A glutamate near the N-terminus of the target sits between the two chains of the starting antibody, touched by loops from both. The target is a carrier domain-containing protein from Bacillota, possibly just one domain of it, and the site is largely helical, with charged residues beside a hydrophobic patch.

Target sequence: MQEIKEIKNEIRSYMKENFLFGYKDDELLDDTSFLEIGVLDSTGIMELVAFLEREFKISVLDEEIIQENLDSIDLISDYLLKKLA

Starting antibody Fv: VH: DVQLQESGPSLVKPSQTLSLTCSVTGDSISSHDYSWIRKFPGNRLEYMGYVDDDGDTYYNPSLKSRISITRDTSKNQYYLDLNSVTTEDTATYYCANGRLFYWGQGTLVTVSA VL: DIVLTQSPATLSVTPGNSVSLSCRASQSVSVFLHWYQQKSHESPRLLIKYIKVRESGIPSRFRGRGRGTRFRLSINSVETEDFGMYFCQQGYSDNKTFGGGTKLEIK

Computed backbone of the complex, before any changes:
């Protein structure tokens, strides 16, 4: 598997394990808005940020904690590529 | 922490099938991709393929007619079968995770008459 | 397949001196370029992931840099424990590939 797809799968697994209680289907698409389906609140966003910082060894700045960077698997992966470059 | 360990025979005769097992601890193999890699004498590394979290596979085109990667999620193990081996398949075989960040210790397989 | 060409094939160095190892890709691999060390009778050990990110426990004398198709691994003030093989690897494509390796040996 291409590594970008592995990264997306890792983010998806994290979201399912930590925010999607008892649900096992694959309804979490790469472009699904986390806010629209109600899986993230302010505490959940900070947990997601901590996961990204730990997993990818990046620093997420306060001004980068925005929907345009974090509201879907696709947006997070795009954000990660920019931080890693 | 993910740990991987290869097991299987160290000697295989030409034309037979090379069969190896990778045992995984610290992660469920149904959650991520898992890979096989081999290293030939002379230090050349070759990626062999993967089984993904859905159980689908990818194989290096140079091996596609001879390779099979399977898994048993209840045992948290995945397997390599390489058919019709020759002495050119003599190598150290490694299992690793999908991104190749965690590797087993490797097992030398010699193909000899 | 994406071909990774490592140079030099062998690099002889006196401990304390610094070295730089080259990896060139036949096409862009984005950020998906990683460096491994492999000592005799050991498994490959991840040193640097995503071009420049040191893995936990890797000394700061190891540094990665590059972009696109040209990448380098620097080892500042080589120590005796650093001798061995070094490989670059790309994860951009499904068929991951490795460079041919650079052997770092004592001068």
């Amino acid at each position: 598997m291409q590594e970008i797809k592995e990264i997306k799968n890792e983010i998806r697994s994290y979201m399912k394990e930590n925010f999607l209680f008892g649900y096992k289907d694959d309804e979490l698409l790469d472009d699904t808005s986390f806010l629209e389906i109600g899986v993230l609140d302010s505490t959940g966003i900070m947990e997601l940020v901590a996961f990204l910082e730990r997993e990818f060894k990046i620093s997420v700045l306060d001004e980068e904690i925005i929907q345009e960077n974090l509201d879907s698997i696709d947006l997070i992966s795009d954000y990660l590529l920019k931080k890693l470059a | 922490d993910v740990q991987l360990q290869e097991s299987g025979p160290s000697l295989v005769k030409p034309s037979q099938t090379l069969s190896l097992t990778c045992s995984v601890t610290g992660d469920s193999i149904s959650s991520h991709d898992y890979s096989w890699i081999r290293k030939f004498p002379g230090n050349r590394l070759e990626y062999m393929g993967y089984v993904d979290d859905d159980g689908d596979t990818y194989y290096n085109p140079s091996l596609k007619s001879r390779i099979s990667i399977t898994r048993d999620t209840s045992k948290n193990q995945y397997y390599l079968d390489l058919n019709s081996v020759t002495t050119e398949d003599t190598a150290t075989y490694y299992c690793a995770n999908g991104r190749l960040f965690y590797w087993g210790q490797g097992t030398l397989v010699t193909v000899s008459a | 397949d994406i071909v990774l060409t490592q140079s030099p094939a062998t690099l002889s160095v006196t401990p304390g001196n610094s070295v730089s190892l080259s990896c060139r890709a036949s096409q862009s691999v984005s950020v998906f370029l990683h460096w491994y060390q492999q000592k005799s009778h050991e498994s490959p050990r991840l040193l640097i992931k995503y071009i420049k990110v040191r893995e936990s426990g890797i000394p700061s004398r190891f540094r990665g840099r590059g972009r696109g198709t040209r990448f380098r691994l620097s080892i500042n003030s080589v120590e005796t424990e650093d001798f061995g093989m070094y490989f670059c690897q790309q994860g951009y494509s499904d068929n991951k590939t490795f460079g041919g390796g650079t052997k770092l040996e004592i001068k």

Binder residues carry H: or L: for the heavy or light chain, target residues have no prefix, and numbering is sequential along each chain. All structures, and every verdict on whether an edit helps, harms or maintains binding, are computed rather than measured.

## Trial 1: L:G91V

L:G91, in CDR-L3, makes a backbone-to-backbone hydrogen bond with E3. With valine here the design ranks about the same, so the starting design remains the current lead. The valine packs against E3 in place of that bond, while L:H34 and H:R99 lose hold of E3. Gains elsewhere, including a salt bridge from H:D54 to K5, may offset these losses.

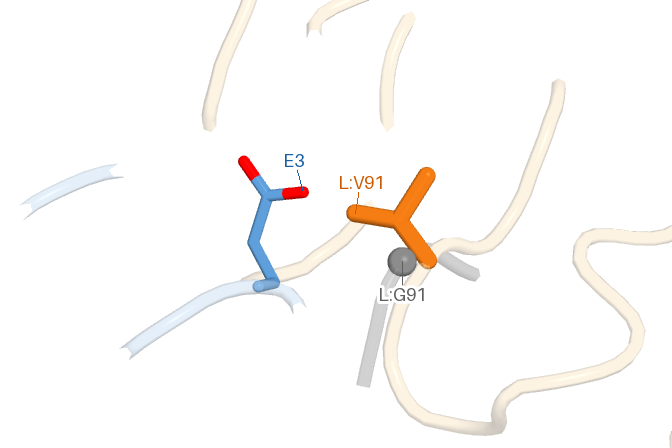
L:G91V beside E3, with the old side chain in gray, the new one in orange and the target in blue. Only one of the repeated predictions is pictured each time, with dashes for its possible hydrogen bonds; the text counts only contacts that most of the models share.

## Trial 2: H:G98R

Arginine replaces a CDR-H3 glycine that only grazes E6. The edit is predicted to impair binding severely and is dropped. The complex cannot be placed reliably, so there are no new contacts to interpret. The loop may lack room for a long side chain, or need a backbone shape that glycine allows.

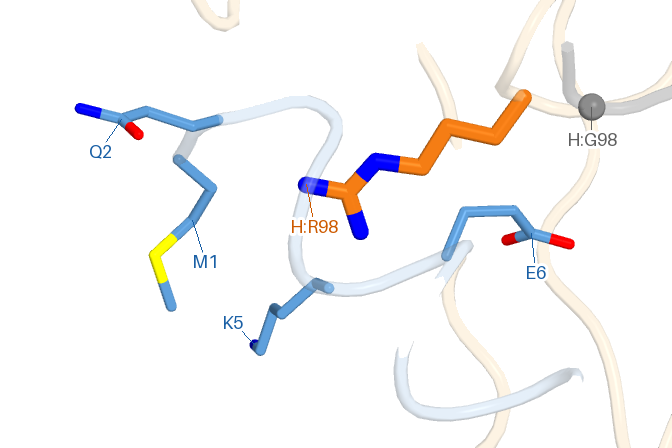
H:G98R with target residues M1, Q2, K5 and E6.

## Trial 3: L:D94P

L:D94 in CDR-L3 hydrogen-bonds to the backbone of Q2. Changing it to proline leaves predicted binding much as it was, and the aspartate stays. Proline rests against Q2, and the backbone of L:Y92 now bonds to that of Q2, plausibly making up for the lost bond.

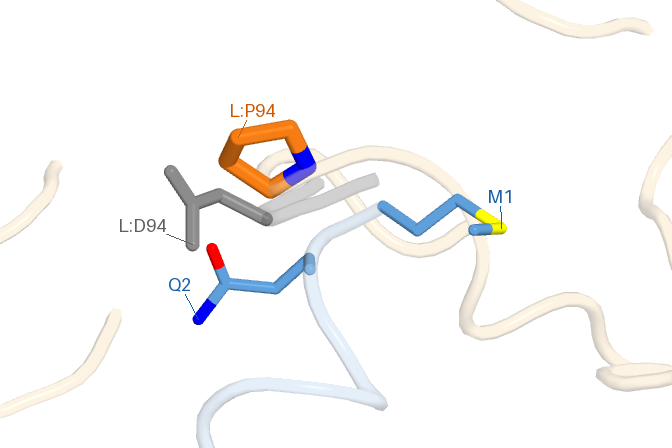
L:D94P with target residues M1 and Q2.

## Trial 4: L:Y92F

This edit removes the hydroxyl from a CDR-L3 tyrosine that hardly reaches Q2. The variant scores level with the current lead and is not kept. Phenylalanine is just as marginal a contact, though H:D33 gains a hydrogen bond to the backbone of M1. The hydroxyl appears dispensable.

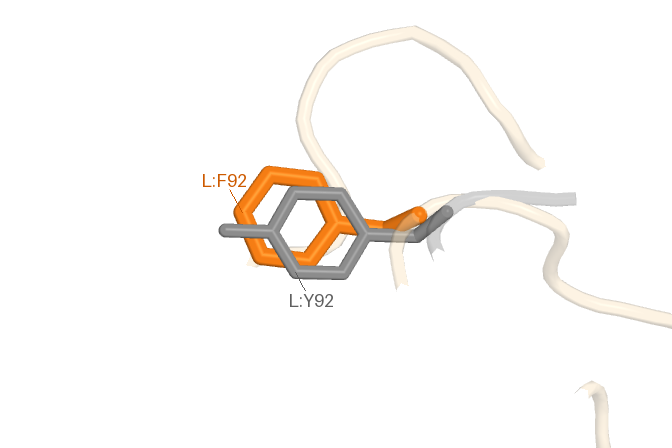
L:Y92F, with no target residue near enough to draw.

## Trial 5: L:H34W

L:H34 in CDR-L1 both packs against E3 and hydrogen-bonds to it. Tryptophan makes no clear difference to the ranking, so histidine is retained. The larger ring keeps the packing but loses the bond, while E3 gains a salt bridge with H:R99 and a hydrogen bond with L:Y50. This glutamate seems able to exchange polar partners at little cost.

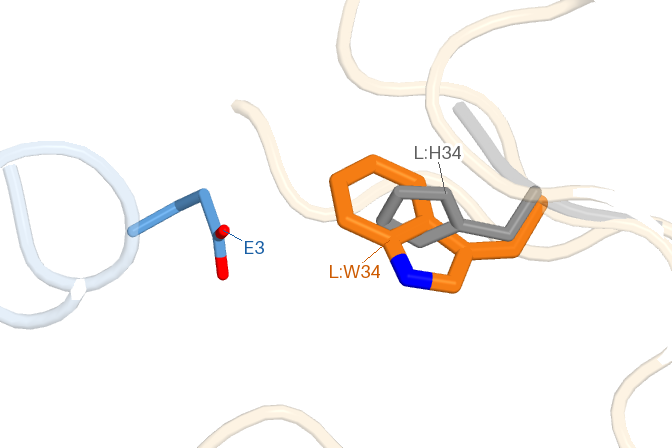
L:H34W next to target residue E3.

## Trial 6: L:V31M

Methionine replaces a CDR-L1 valine lying against L84 and A85 at the target's C-terminus. The modelled interaction is about as strong as before, and the current lead stands. Methionine contacts L81 and L84, but L:F32 loses L81. This looks like one hydrophobic contact traded for another, and new polar contacts to Q2 and E55 bring no evident advantage.

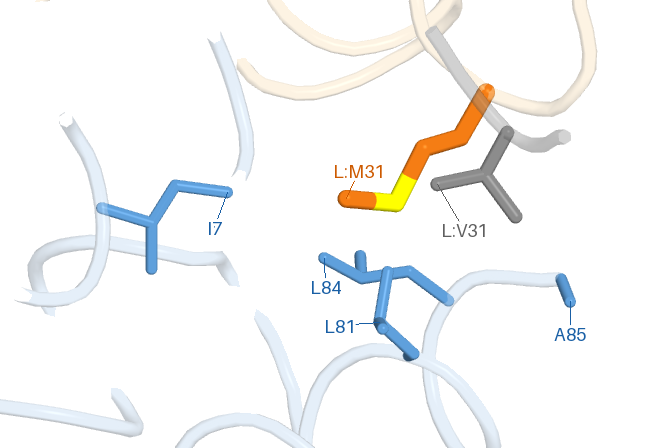
L:V31M with target residues I7, L81, L84 and A85.

## Trial 7: H:S31K

H:S31 in CDR-H1 has no stable contact with the target. A lysine here neither raises nor lowers the rank appreciably and is set aside. It does form a salt bridge with E17. Such bridges at an interface's edge often yield little, perhaps because ordering a flexible side chain and displacing water cancel the attraction.

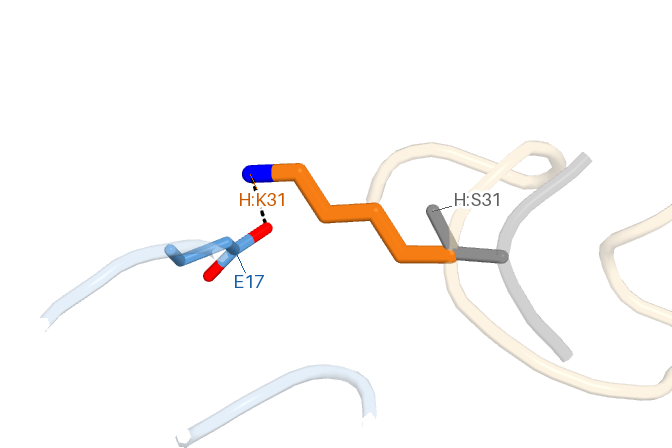
H:S31K with target residue E17.

## Trial 8: L:F32L

The ring of L:F32, in CDR-L1, lies against E3, I4 and L81. Replacing it with leucine is predicted to improve binding, and this design becomes the current lead. Leucine keeps E3 and I4 and touches M1 instead of L81. Meanwhile Q2 gains packing from H:D33 and hydrogen bonds from L:K96 and the backbone of H:G98. A smaller hydrophobic side chain may let the target's N-terminus settle more closely between the chains.

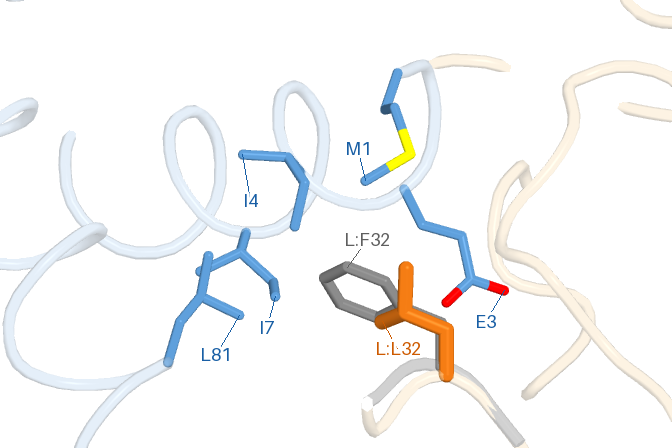
L:F32L with target residues M1, E3, I4, I7 and L81.

## Trial 9: H:G98I

In the current lead, the backbone of H:G98 hydrogen-bonds to Q2. The isoleucine variant ranks far lower and is discarded. Isoleucine finds no lasting contact, H:H32 leaves E6 and N9, and H:D33 loses a hydrogen bond to Q2, although the light chain regains backbone contacts with E3 and A85. Since charged and hydrophobic replacements both fare badly, the position probably depends on glycine's size or flexibility.

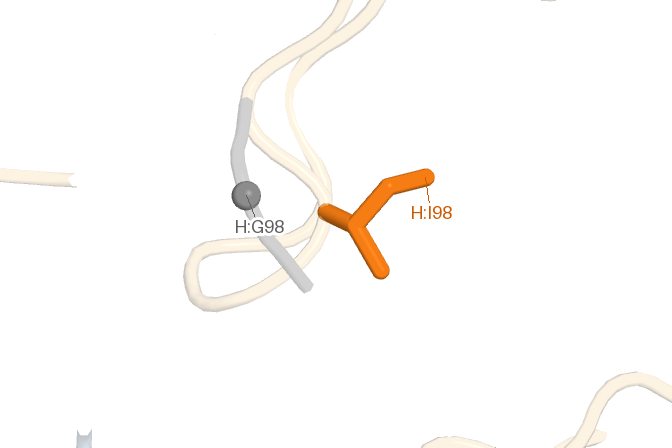
H:G98I, with the old binder laid onto the new pose and no target residue near enough to draw.

## Trial 10: H:D52V

Valine replaces a CDR-H2 aspartate that forms a salt bridge with K5. The modelled interaction gets weaker, so the aspartate stays. Valine touches M1 but cannot pair with a charge, and CDR-H1 loses packing against Q2, E6 and N9. The pairing with K5 may help hold the neighbouring loop against the helix as well.

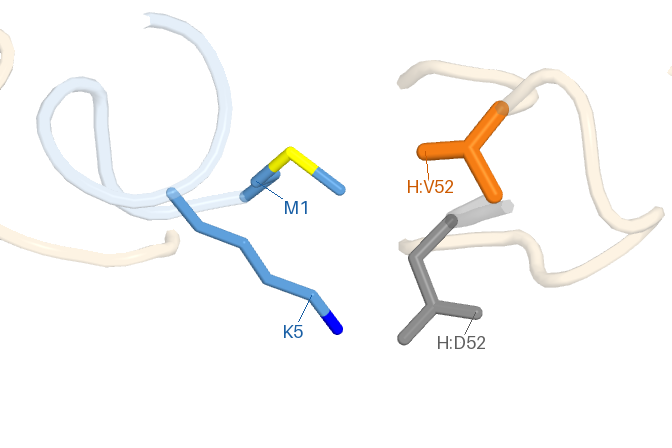
H:D52V with target residues M1 and K5.

## Trial 11: L:K96E

This edit reverses the charge of a CDR-L3 lysine that hydrogen-bonds to Q2. The result scores below the current lead and is not carried forward. Glutamate merely packs against Q2, which also loses its bonds to H:G98 and L:D94, while L:G91 regains its backbone bond to E3. The likely costs are a missing hydrogen-bond donor and a negative charge near E3.

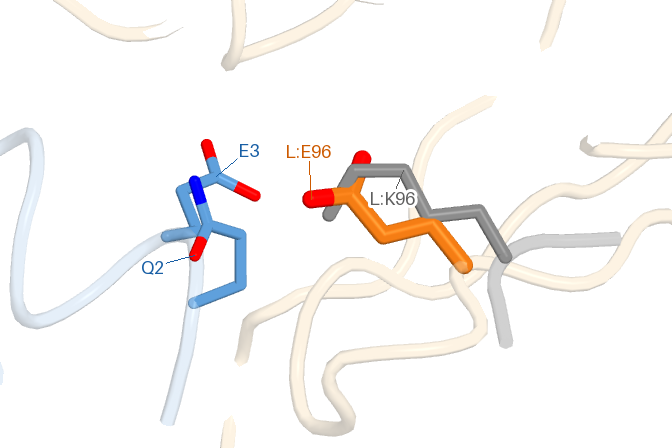
L:K96E with target residues Q2 and E3.

## Trial 12: H:D33Y

H:D33 in CDR-H1 hydrogen-bonds to Q2, forms a salt bridge with K5 and packs against Q2 and E6. Its backbone bonds to E6, while its charge sits close to that glutamate's like charge. Tyrosine is predicted to impair binding and is rejected. Of these contacts it keeps only the packing on E6. Although H:Y50 and H:R99 gain polar contacts, H:D52 loses K5 and H:H32 loses E6 and N9, suggesting that the ring is too bulky here.

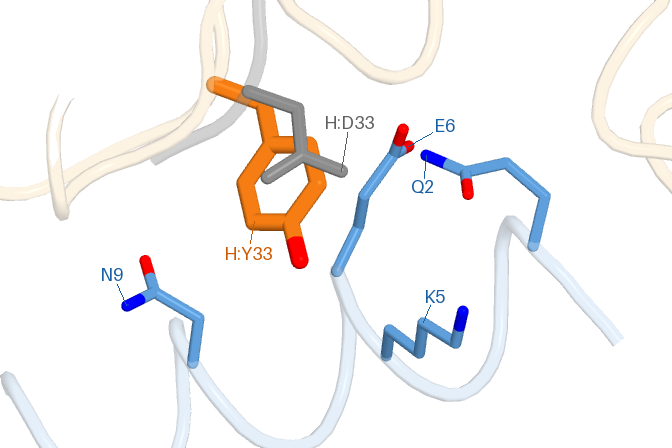
H:D33Y with target residues Q2, K5, E6 and N9.

## Trial 13: H:D33A

The same aspartate, in contact with Q2, K5 and E6, now becomes alanine. This design ranks higher and takes over as the current lead, with L:F32L retained. Alanine preserves the packing against Q2 and E6 and the backbone bond to E6. It gives up the side-chain polar contacts, but H:D54 picks up a salt bridge with K5. Taken with the tyrosine result, this suggests that a small neutral residue relieves repulsion from E6 without crowding it. The relief may be partial, since H:D53 now lies near E6.

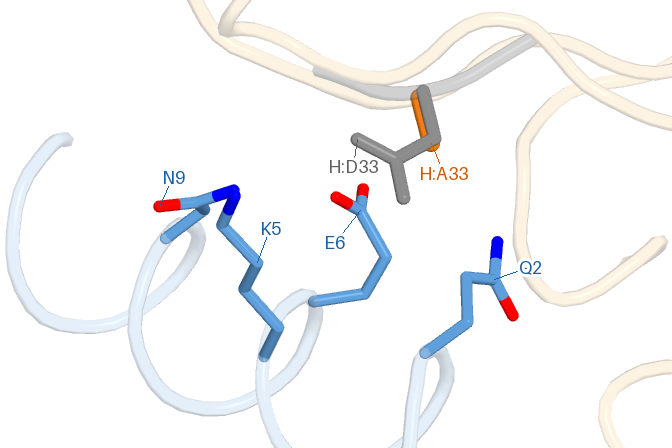
H:D33A with target residues Q2, K5, E6 and N9.

## Trial 14: L:Y92I

L:Y92 packs against M1 in the current lead. With isoleucine the design ranks lower, so tyrosine remains. Isoleucine still touches M1, but L:L32 loses its packing against E3. Phenylalanine is tolerated in the starting design, so a flat ring may suit this position better than a branched side chain, though the contacts explain little of the difference.

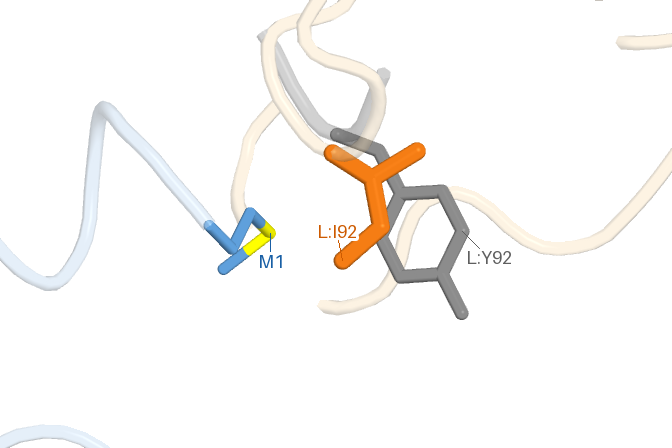
L:Y92I next to target residue M1.

## Trial 15: H:S31K

Lysine is tried again at H:S31, which now brushes N9 and S13. Predicted binding is essentially unchanged, and the serine stays. Lysine likewise only skims these residues, this time with no bridge to E17, while H:H32 gains a hydrogen bond to E6. In both backgrounds, the position seems peripheral.

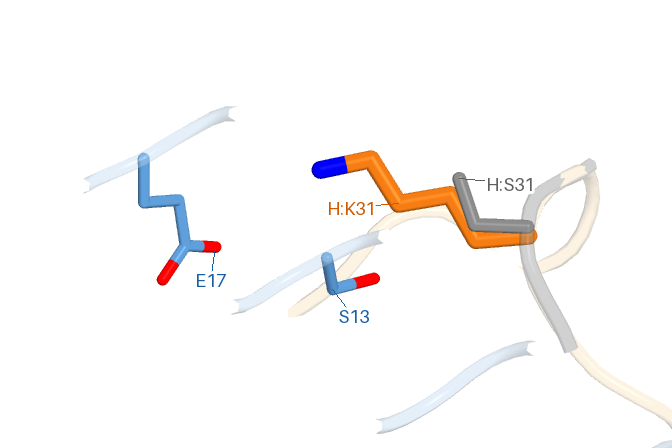
H:S31K with target residues S13 and E17.

## Trial 16: H:H32F

H:H32 in CDR-H1 packs against N9 and hydrogen-bonds to S13. With phenylalanine the modelled interaction gets stronger, and the edit joins the current lead. The new ring gives up the bond to S13 and lies across N9 and E10. Even polar side chains offer carbon surface, and covering it is probably worth more here than a hydrogen bond that water could supply.

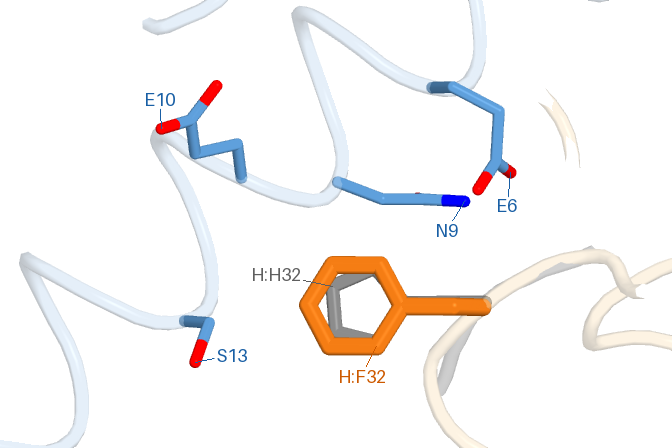
H:H32F with target residues E6, N9, E10 and S13.

## The resulting design

The best design overall is L:F32L/H:D33A/H:H32F. It ranks far above the start, and its interface is predicted with confidence.

Final sequence: VH: DVQLQESGPSLVKPSQTLSLTCSVTGDSISSFAYSWIRKFPGNRLEYMGYVDDDGDTYYNPSLKSRISITRDTSKNQYYLDLNSVTTEDTATYYCANGRLFYWGQGTLVTVSA VL: DIVLTQSPATLSVTPGNSVSLSCRASQSVSVLLHWYQQKSHESPRLLIKYIKVRESGIPSRFRGRGRGTRFRLSINSVETEDFGMYFCQQGYSDNKTFGGGTKLEIK

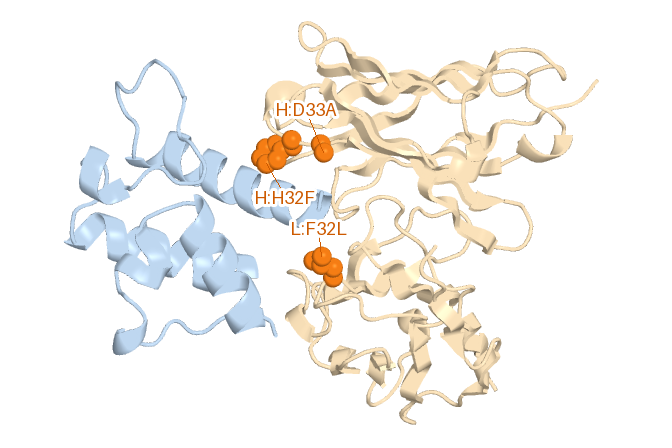
The whole final complex, with the target in pale blue, the binder in pale orange and the side chains that differ from the start as orange spheres.

## What this target wants

The predictions favor a binder that fits closely around the target's N-terminus and first helix. Q2 takes hydrogen bonds from L:K96, L:D94 and the backbone of H:G98, and E3 takes one from L:H34. Charges are matched locally: L:K96 pairs with E3, H:R99 with E10, and the acidic run of H:D52, H:D53 and H:D54 with K5. L:Y50 and L:V31 cover the hydrophobic patch of I7, F56, L84 and A85, although L:Y50, like H:R99, is never varied.

Around these contacts, the predictions prefer glycine at H:98, a small neutral side chain at H:33, a nonpolar ring at H:32, leucine over phenylalanine at L:32 and probably an aromatic residue at L:92. They disfavor bulk at H:98 or H:33, a hydrophobic replacement for the acid at H:52, and a negative charge at L:96. Adding a peripheral salt bridge, or trading one contact for a similar one, brings little predicted gain.